# Designing a minibinder for the BAG5 BAG domain

A phenylalanine, set on a helix among charged side chains, marks the binding site on the BAG domain of chicken BAG family molecular chaperone regulator 5. All structures and binding effects here come from computation, not from measurement.

Target sequence: SIKRLHEIQKEVKEIEQQVAVFSGLSTDRDYKKLERSLTKQLFEIDSVDTEGKGDIQQARKRAAQETERLLKELEQNA

Starting binder, 79 residues: SRAYRRALAQFREAIPILEDAYAEYGDENVEDSLEQIQELFAHLEKVNPATKAGRRRLGLIMRLFARQSRKAGDALAAL

Backbone model:
């Protein structure tokens, strides 16, 4: 579960780099790909079993909050 | 649960409205939001609202639905 979260967080970090360079020169298809990727990661994060452990619950919550922040950032830069 | 039934009703109302809007205007942003709402609806149908995990997933789905509904509304307003 923690290993699964770590893998998801690495993927979200890669997407964050793409969101950071997203600009008015980027296509609508680039925006849609990033949006769908971030949405997929939200559902993957939500599916992580926290095993009743508070530290895993908090890590999942922080990963979800960061991924939602990236969605908002992406929308603002479109 | 009441929240779950309300969520199902909101999707069932929204989807045909967006289908009709896309059929009328052909706007690609409306189409994209419709596709994503249809995908969210498929996730919603699998939610078990009697569980804590299901209620958490319901919350996530409804936040994403609100986002896509706003995007579709903005796209239609721009036509």
């Amino acid at each position: 579960s923690i290993k699964r979260l770590h893998e998801i967080q690495k993927e979200v970090k890669e997407i964050e780099q793409q969101v950071a360079v997203f600009s008015g020169l980027s296509t609508d298809r680039d925006y849609k790909k990033l949006e769908r990727s971030l949405t997929k990661q939200l559902f993957e994060i939500d599916s992580v079993d926290t095993e009743g452990k508070g530290d895993i619950q908090q890590a999942r919550k922080r990963a979800a909050q960061e991924t939602e922040r990236l969605l908002k950032e992406l929308e603002q830069n479109a | 649960s009441r929240a779950y039934r309300r969520a199902l009703a909101q999707f069932r109302e929204a989807i045909p409205i967006l289908e009709d809007a896309y059929a009328e205007y052909g706007d690609e942003n409306v189409e994209d939001s419709l596709e994503q709402i249809q995908e969210l609806f498929a996730h919603l149908e699998k939610v078990n609202p009697a569980t804590k995990a299901g209620r958490r997933r319901l919350g996530l789905i409804m936040r994403l639905f609100a986002r896509q509904s706003r995007k579709a509304g903005d796209a239609l307003a721009a036509l």

That phenylalanine is target F43, and the binder surrounds it with L40 and H43 from helix 2 and L60, I61 and L64 from helix 3. Basic residues along helix 3 pair with the target's E35, D46, E68 and E75, while acids on helix 2 meet target R36.

Every substitution is in the binder. Each mutant is made from and compared with the working design, the best so far, which at first is the starting binder.

## The contact face of helices 2 and 3

Q: What follows from R to A at position 56, L to T at position 60 and R to L at position 67?

A: The mutant is predicted to bind far more weakly. A56 gives up the salt bridge to target D46, T60 only grazes the patch that leucine covered, and L67 cannot pair with target E35 and E75. Helix 3 loses both charge pairing and nonpolar packing, and either could matter.

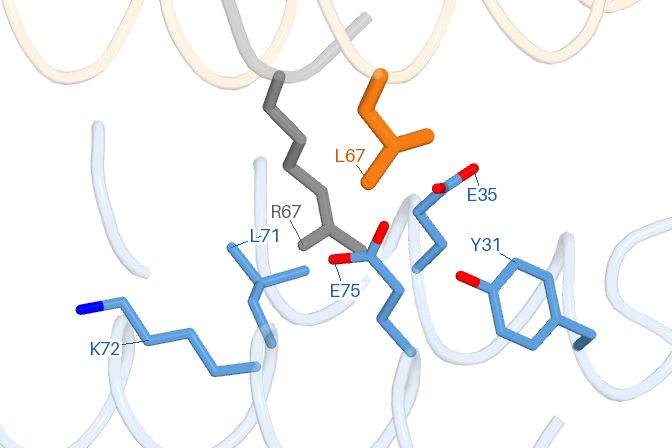
R to L at position 67 is shown near target Y31, E35 and E75, with the old side chain gray, the new one orange and target residues blue. In every panel, a dashed line is a polar contact in that particular model; some don't hold up in repeat predictions, and the text doesn't count them.

Q: How about I to F at position 37, E to Q at position 45 and K to R at position 71?

A: This is probably a poorer predicted binder. Positions 37 and 45 make no lasting target contact. R71 keeps the salt bridge to target E35 and reaches the backbone of S26, but lies near the target's positive K32. The binder shifts, and its Q36 loses a hydrogen bond to target E35.

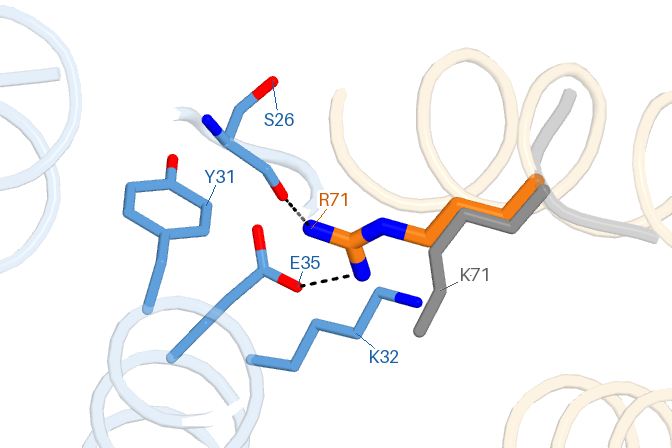
K to R at position 71 appears with target S26, K32 and E35.

Q: What do E to Q at position 28, D to R at position 32 and L to F at position 64 do?

A: They are predicted to diminish binding greatly. Reversing the charge at position 32 removes a salt bridge to target R36. The binder sits differently, with the bulky F64 against target E35, R36 and T39, whereas leucine lay against F43.

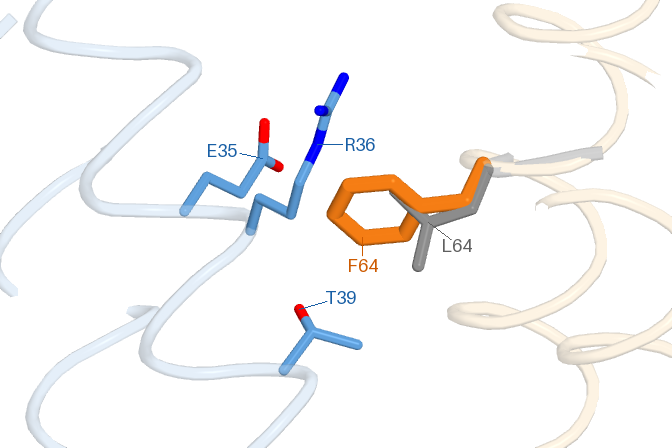
L to F at position 64 is drawn beside target E35, R36 and T39.

Q: What happens with E to K at position 45, R to N at position 56 and K to R at position 71?

A: The prediction is about level, so the working design stays. N56 lets go of target D46, and K45 remains off the interface. As the binder shifts, R71 reaches target S26 and R57 settles against target L42 and F43, which may offset the loss.

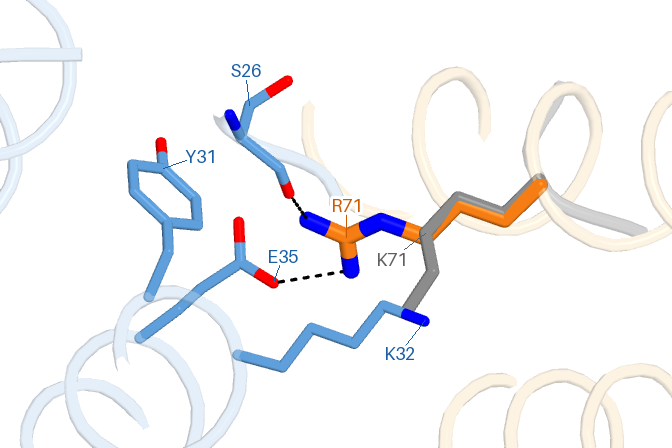
Target S26, Y31, K32 and E35 frame K to R at position 71.

Q: How does a mutant fare with E to D at position 28, R to H at position 57 and L to M at position 60?

A: Predicted binding is about unchanged, and nothing is kept. H57 trades a salt bridge to target D46 for a hydrogen bond and packing. Flexible, nonpolar M60 covers target L42, F43 and D46 as leucine does, and position 28 still only brushes target K32.

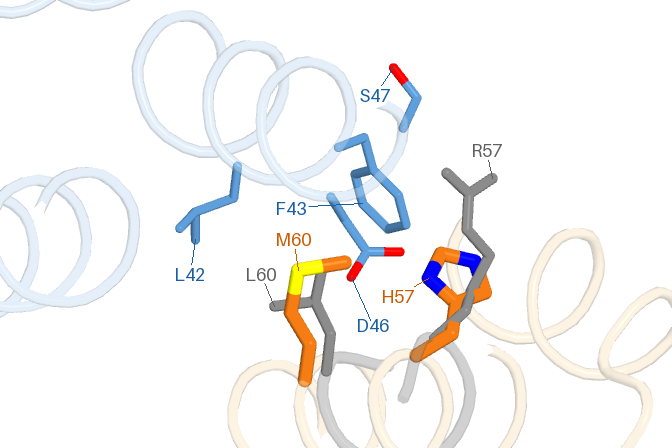
L to M at position 60 and R to H at position 57 appear with target L42, F43 and D46.

Q: And R to N at position 56, S to V at position 69 and K to R at position 71?

A: This mutant probably comes out behind in the prediction. Again the binder shifts, losing the link from position 56 to target D46 and gaining one from R71 to target S26. V69 has no stable target contact, so the contacts do not explain the difference from the similar mutant carrying K45.

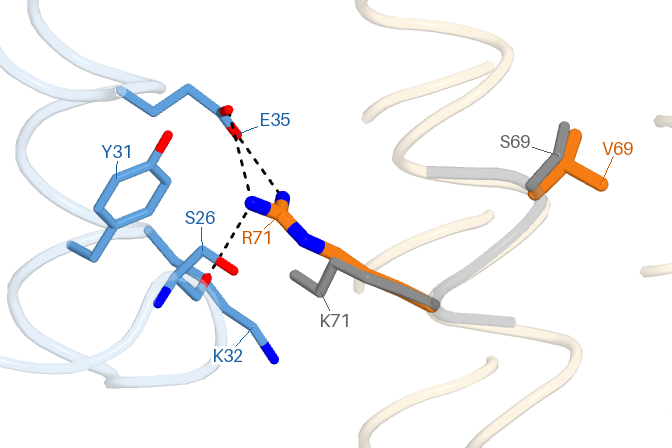
K to R at position 71 and S to V at position 69 are shown with target S26, K32 and E35.

Q: What comes of Q to R at position 36, E to Q at position 39 and R to N at position 67?

A: A much weaker binder is expected. It cannot be placed reliably, so its new contacts are unknown. In the working design, Q36 lies against target R36, where another arginine could be repelled, and R67 pairs with target acids that short, neutral asparagine might miss.

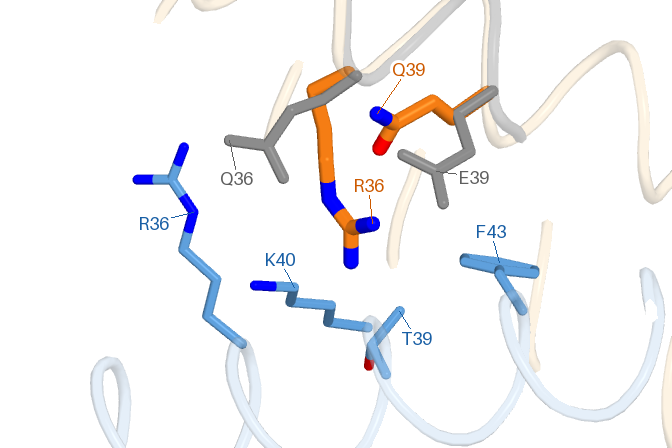
Q to R at position 36 and E to Q at position 39 are drawn with target R36, K40 and F43.

## Helix 1 and the patch around target F43

Q: What is the effect of Y to L at position 22, E to K at position 45 and S to A at position 69?

A: The mutant falls far behind in the prediction. None of the original residues holds a target contact, and the mutant has no dependable placement, so contacts offer no explanation.

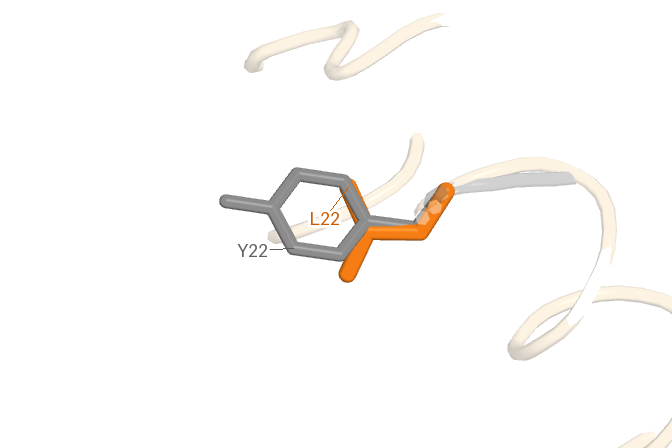
Y to L at position 22 is shown, with no target residue near enough to draw.

Q: What about I to T at position 61 and A to K at position 66?

A: The pair is predicted to boost binding, and both enter the working design. The smaller T61 only skims target F43, while binder R57 now rests on that ring and hydrogen-bonds to target S47. Threonine may make room for R57, though K66, which stays off the target, could also contribute.

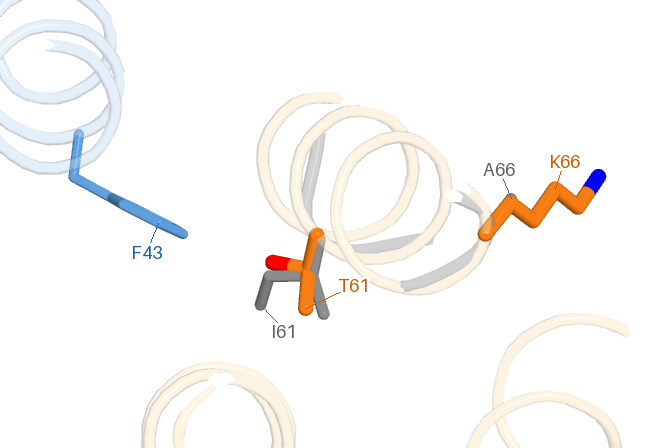
I to T at position 61 and A to K at position 66 appear with target F43.

Q: What follows from P to G at position 16, G to K at position 26 and H to R at position 43?

A: The mutant is predicted to bind slightly more tightly, and all three are carried forward. R43 lies against target F43 as histidine did, while G16 in helix 1 and K26 in a loop stay off the target. Binder R67 loses its salt bridge to target E35, so the contacts leave the small gain unexplained.

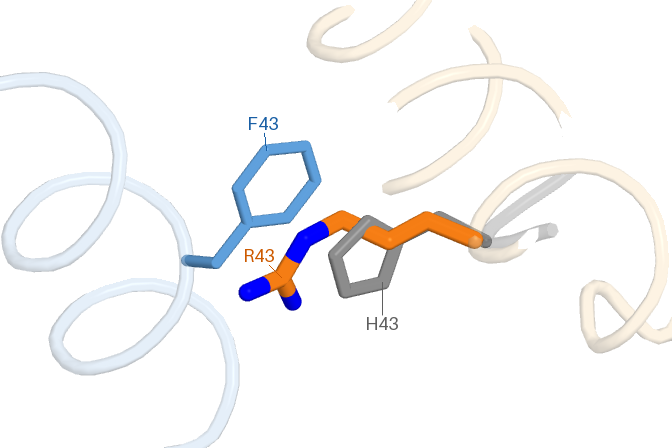
H to R at position 43 is drawn beside target F43.

Q: What do R to I at position 43, L to H at position 60 and R to V at position 67 do?

A: They make a far poorer predicted binder, with no trustworthy placement. Plausibly, polar histidine suits target L42 and F43 less well than leucine, and valine cannot replace the salt bridge from R67 to target E75.

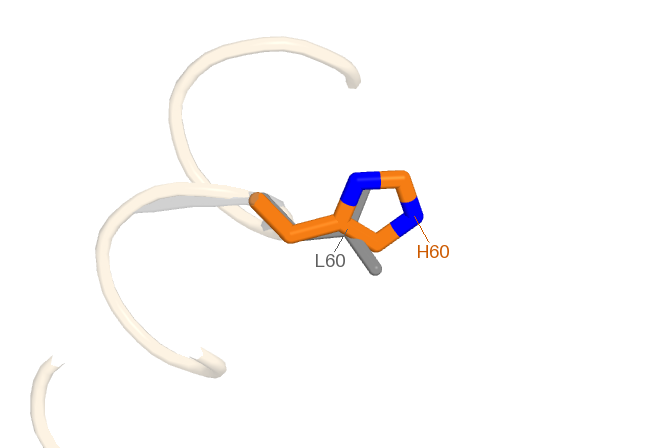
L to H at position 60 is shown without any target residue in drawing range.

## Around target D46 and R36

Q: What happens with A to K at position 23 and R to N at position 56?

A: Weaker binding is predicted. N56 loses arginine's hold on both the side chain and backbone of target D46, and K23 adds no contact. Binder D32 and E35 also lose their salt bridges to target R36. Since an earlier N56 mutant comes out level, the cost seems to depend on context.

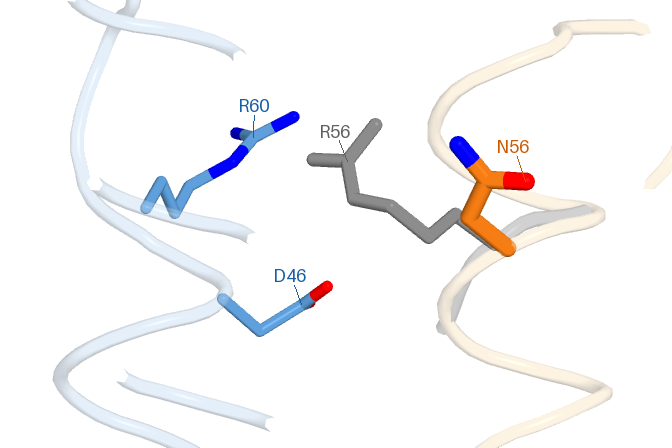
R to N at position 56 appears with target D46 and R60.

Q: How about E to D at both positions 35 and 39?

A: The prediction hardly moves, and neither is kept. The shorter D35 scarcely reaches target R36, but D39 preserves its own salt bridge there. Binder R67 also regains target E35, perhaps compensating.

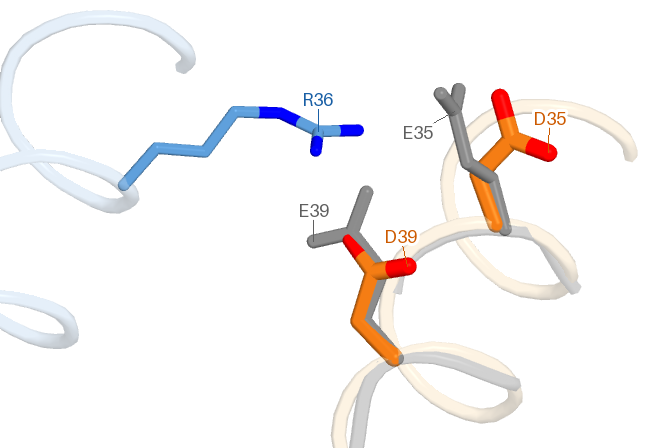
E to D at positions 35 and 39 is shown beside target R36.

Q: What comes of E to W at position 39 and R to K at position 56?

A: This mutant comes out slightly behind in the prediction. W39 exchanges a salt bridge to target R36 for packing against target T39 and F43. K56 still pairs with target D46 but lacks arginine's hydrogen bond to its backbone. Either change could account for the dip.

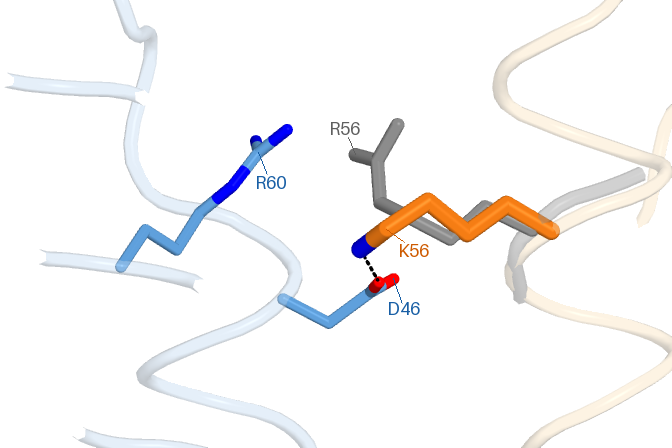
R to K at position 56 is drawn with target D46 and R60.

Q: And E to Q at position 35, R to H at position 57 and L to H at position 60?

A: Binding is predicted to be far weaker, and no reliable arrangement emerges. The replaced residues serve target R36, D46 and the F43 patch. H57 is tolerated earlier alongside M60, which casts suspicion on H60 without isolating it.

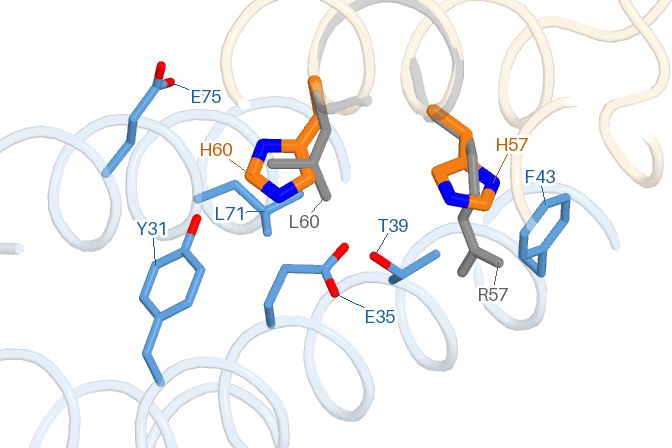
L to H at position 60 and R to H at position 57 appear with target E35, T39 and F43.

Q: What is the effect of E to T at position 13 and S to A at position 69?

A: Expected binding is much the same, and the working design stands. Neither position engages the target. Binder D32 switches its salt bridge from target R36 to K32, one positive partner for another.

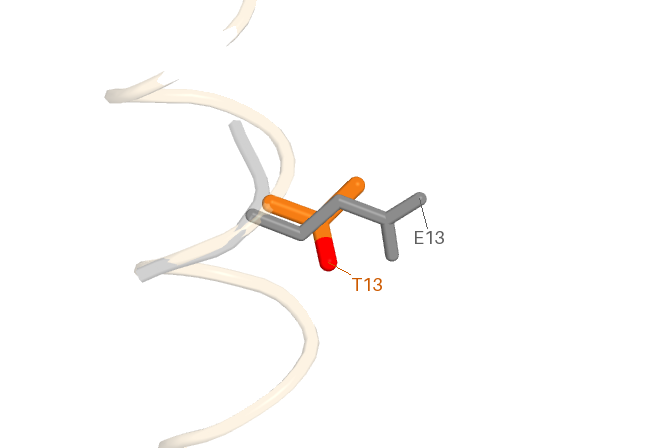
E to T at position 13 is shown, with no target residue close enough to include.

Q: How does a mutant fare with E to K at position 35, E to D at position 39 and L to I at position 60?

A: It roughly ties in the prediction and is not adopted. Nonpolar I60 retains the contacts with target L42, F43 and D46. Positions 35 and 39 both lose their salt bridges to target R36, suggesting that these are dispensable.

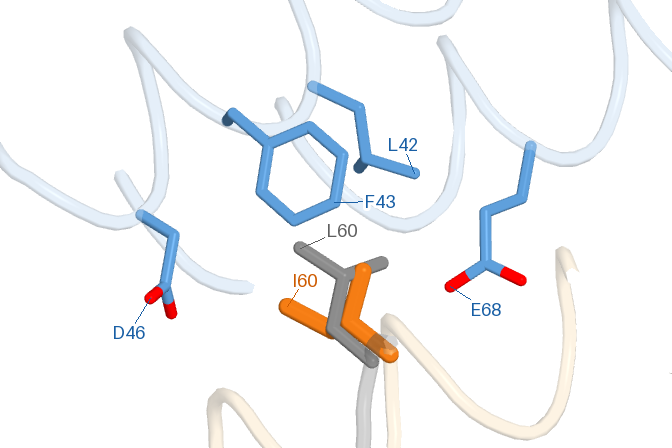
L to I at position 60 is drawn with target L42, F43 and D46.

## The target loop at S26 and T27

Q: What do Y to L at position 22, S to A at position 69 and K to R at position 71 do?

A: They give a better predicted binder, which becomes the working design. R71 keeps lysine's salt bridge to target E35, lies against target Y31 and hydrogen-bonds to the backbone of target S26, as arginine's broad, flat tip allows. L22 and A69 stay off the target. R71 may help, but earlier mutants carrying it bring no gain, so the credit belongs to the combination.

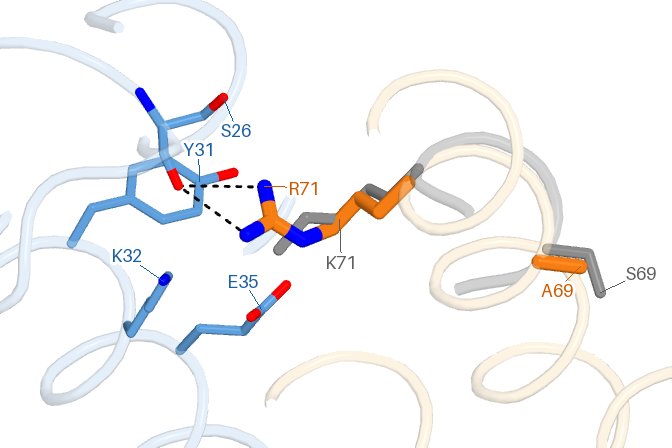
K to R at position 71 and S to A at position 69 appear with target S26, Y31 and E35.

Q: What happens with E to K at position 28, D to Q at position 32 and Q to N at position 68?

A: The mutant is expected to be a much weaker binder. Neutral Q32 forfeits the salt bridge to target R36, and the shorter N68 loses the hydrogen bond to target E35. K28 and Q32 gain contacts with the target loop, apparently too little to compensate, while binder N29 loses target T27 and K32.

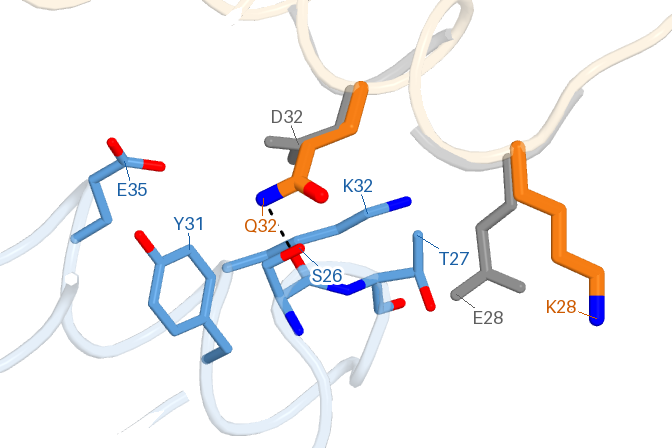
D to Q at position 32 and E to K at position 28 are shown with target S26, T27 and K32.

## The whole interface

The best design carries G16, L22, K26, R43, T61, K66, A69 and R71, and is predicted to bind far more tightly than the starting binder.

Final sequence: SRAYRRALAQFREAIGILEDALAEYKDENVEDSLEQIQELFARLEKVNPATKAGRRRLGLTMRLFKRQARRAGDALAAL

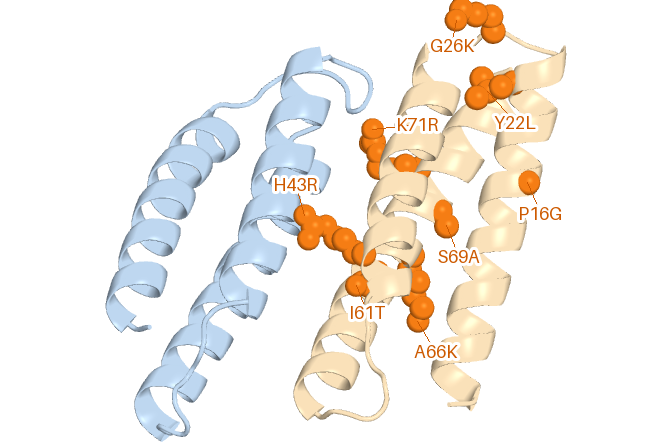
The final complex shows the target in pale blue and the binder in pale orange, with side chains that differ from the start as orange spheres.

The predictions favor a nonpolar center with charged partners around it. Binder L40, L60 and L64 cover the target's L42 and F43 patch, flanked by binder R43 and R57 and a small T61. Position 60 accepts leucine, methionine or isoleucine. Along helix 3, long basic side chains suit the target's acids: R56 and R57 meet target D46, R63 meets target E68, R70 meets target E75, and R67 and R71 join Q68 at target E35. On helix 2, an acidic D32 facing target K32 and R36 is favored, while the acids at positions 35 and 39 appear more replaceable.

The predictions argue against threonine or histidine at position 60, a neutral residue at position 67 and loss of the acid at position 32, and they suggest caution with shortening R56 or Q68 or enlarging L64. Because these substitutions come in groups, each preference is an inference from the overall pattern.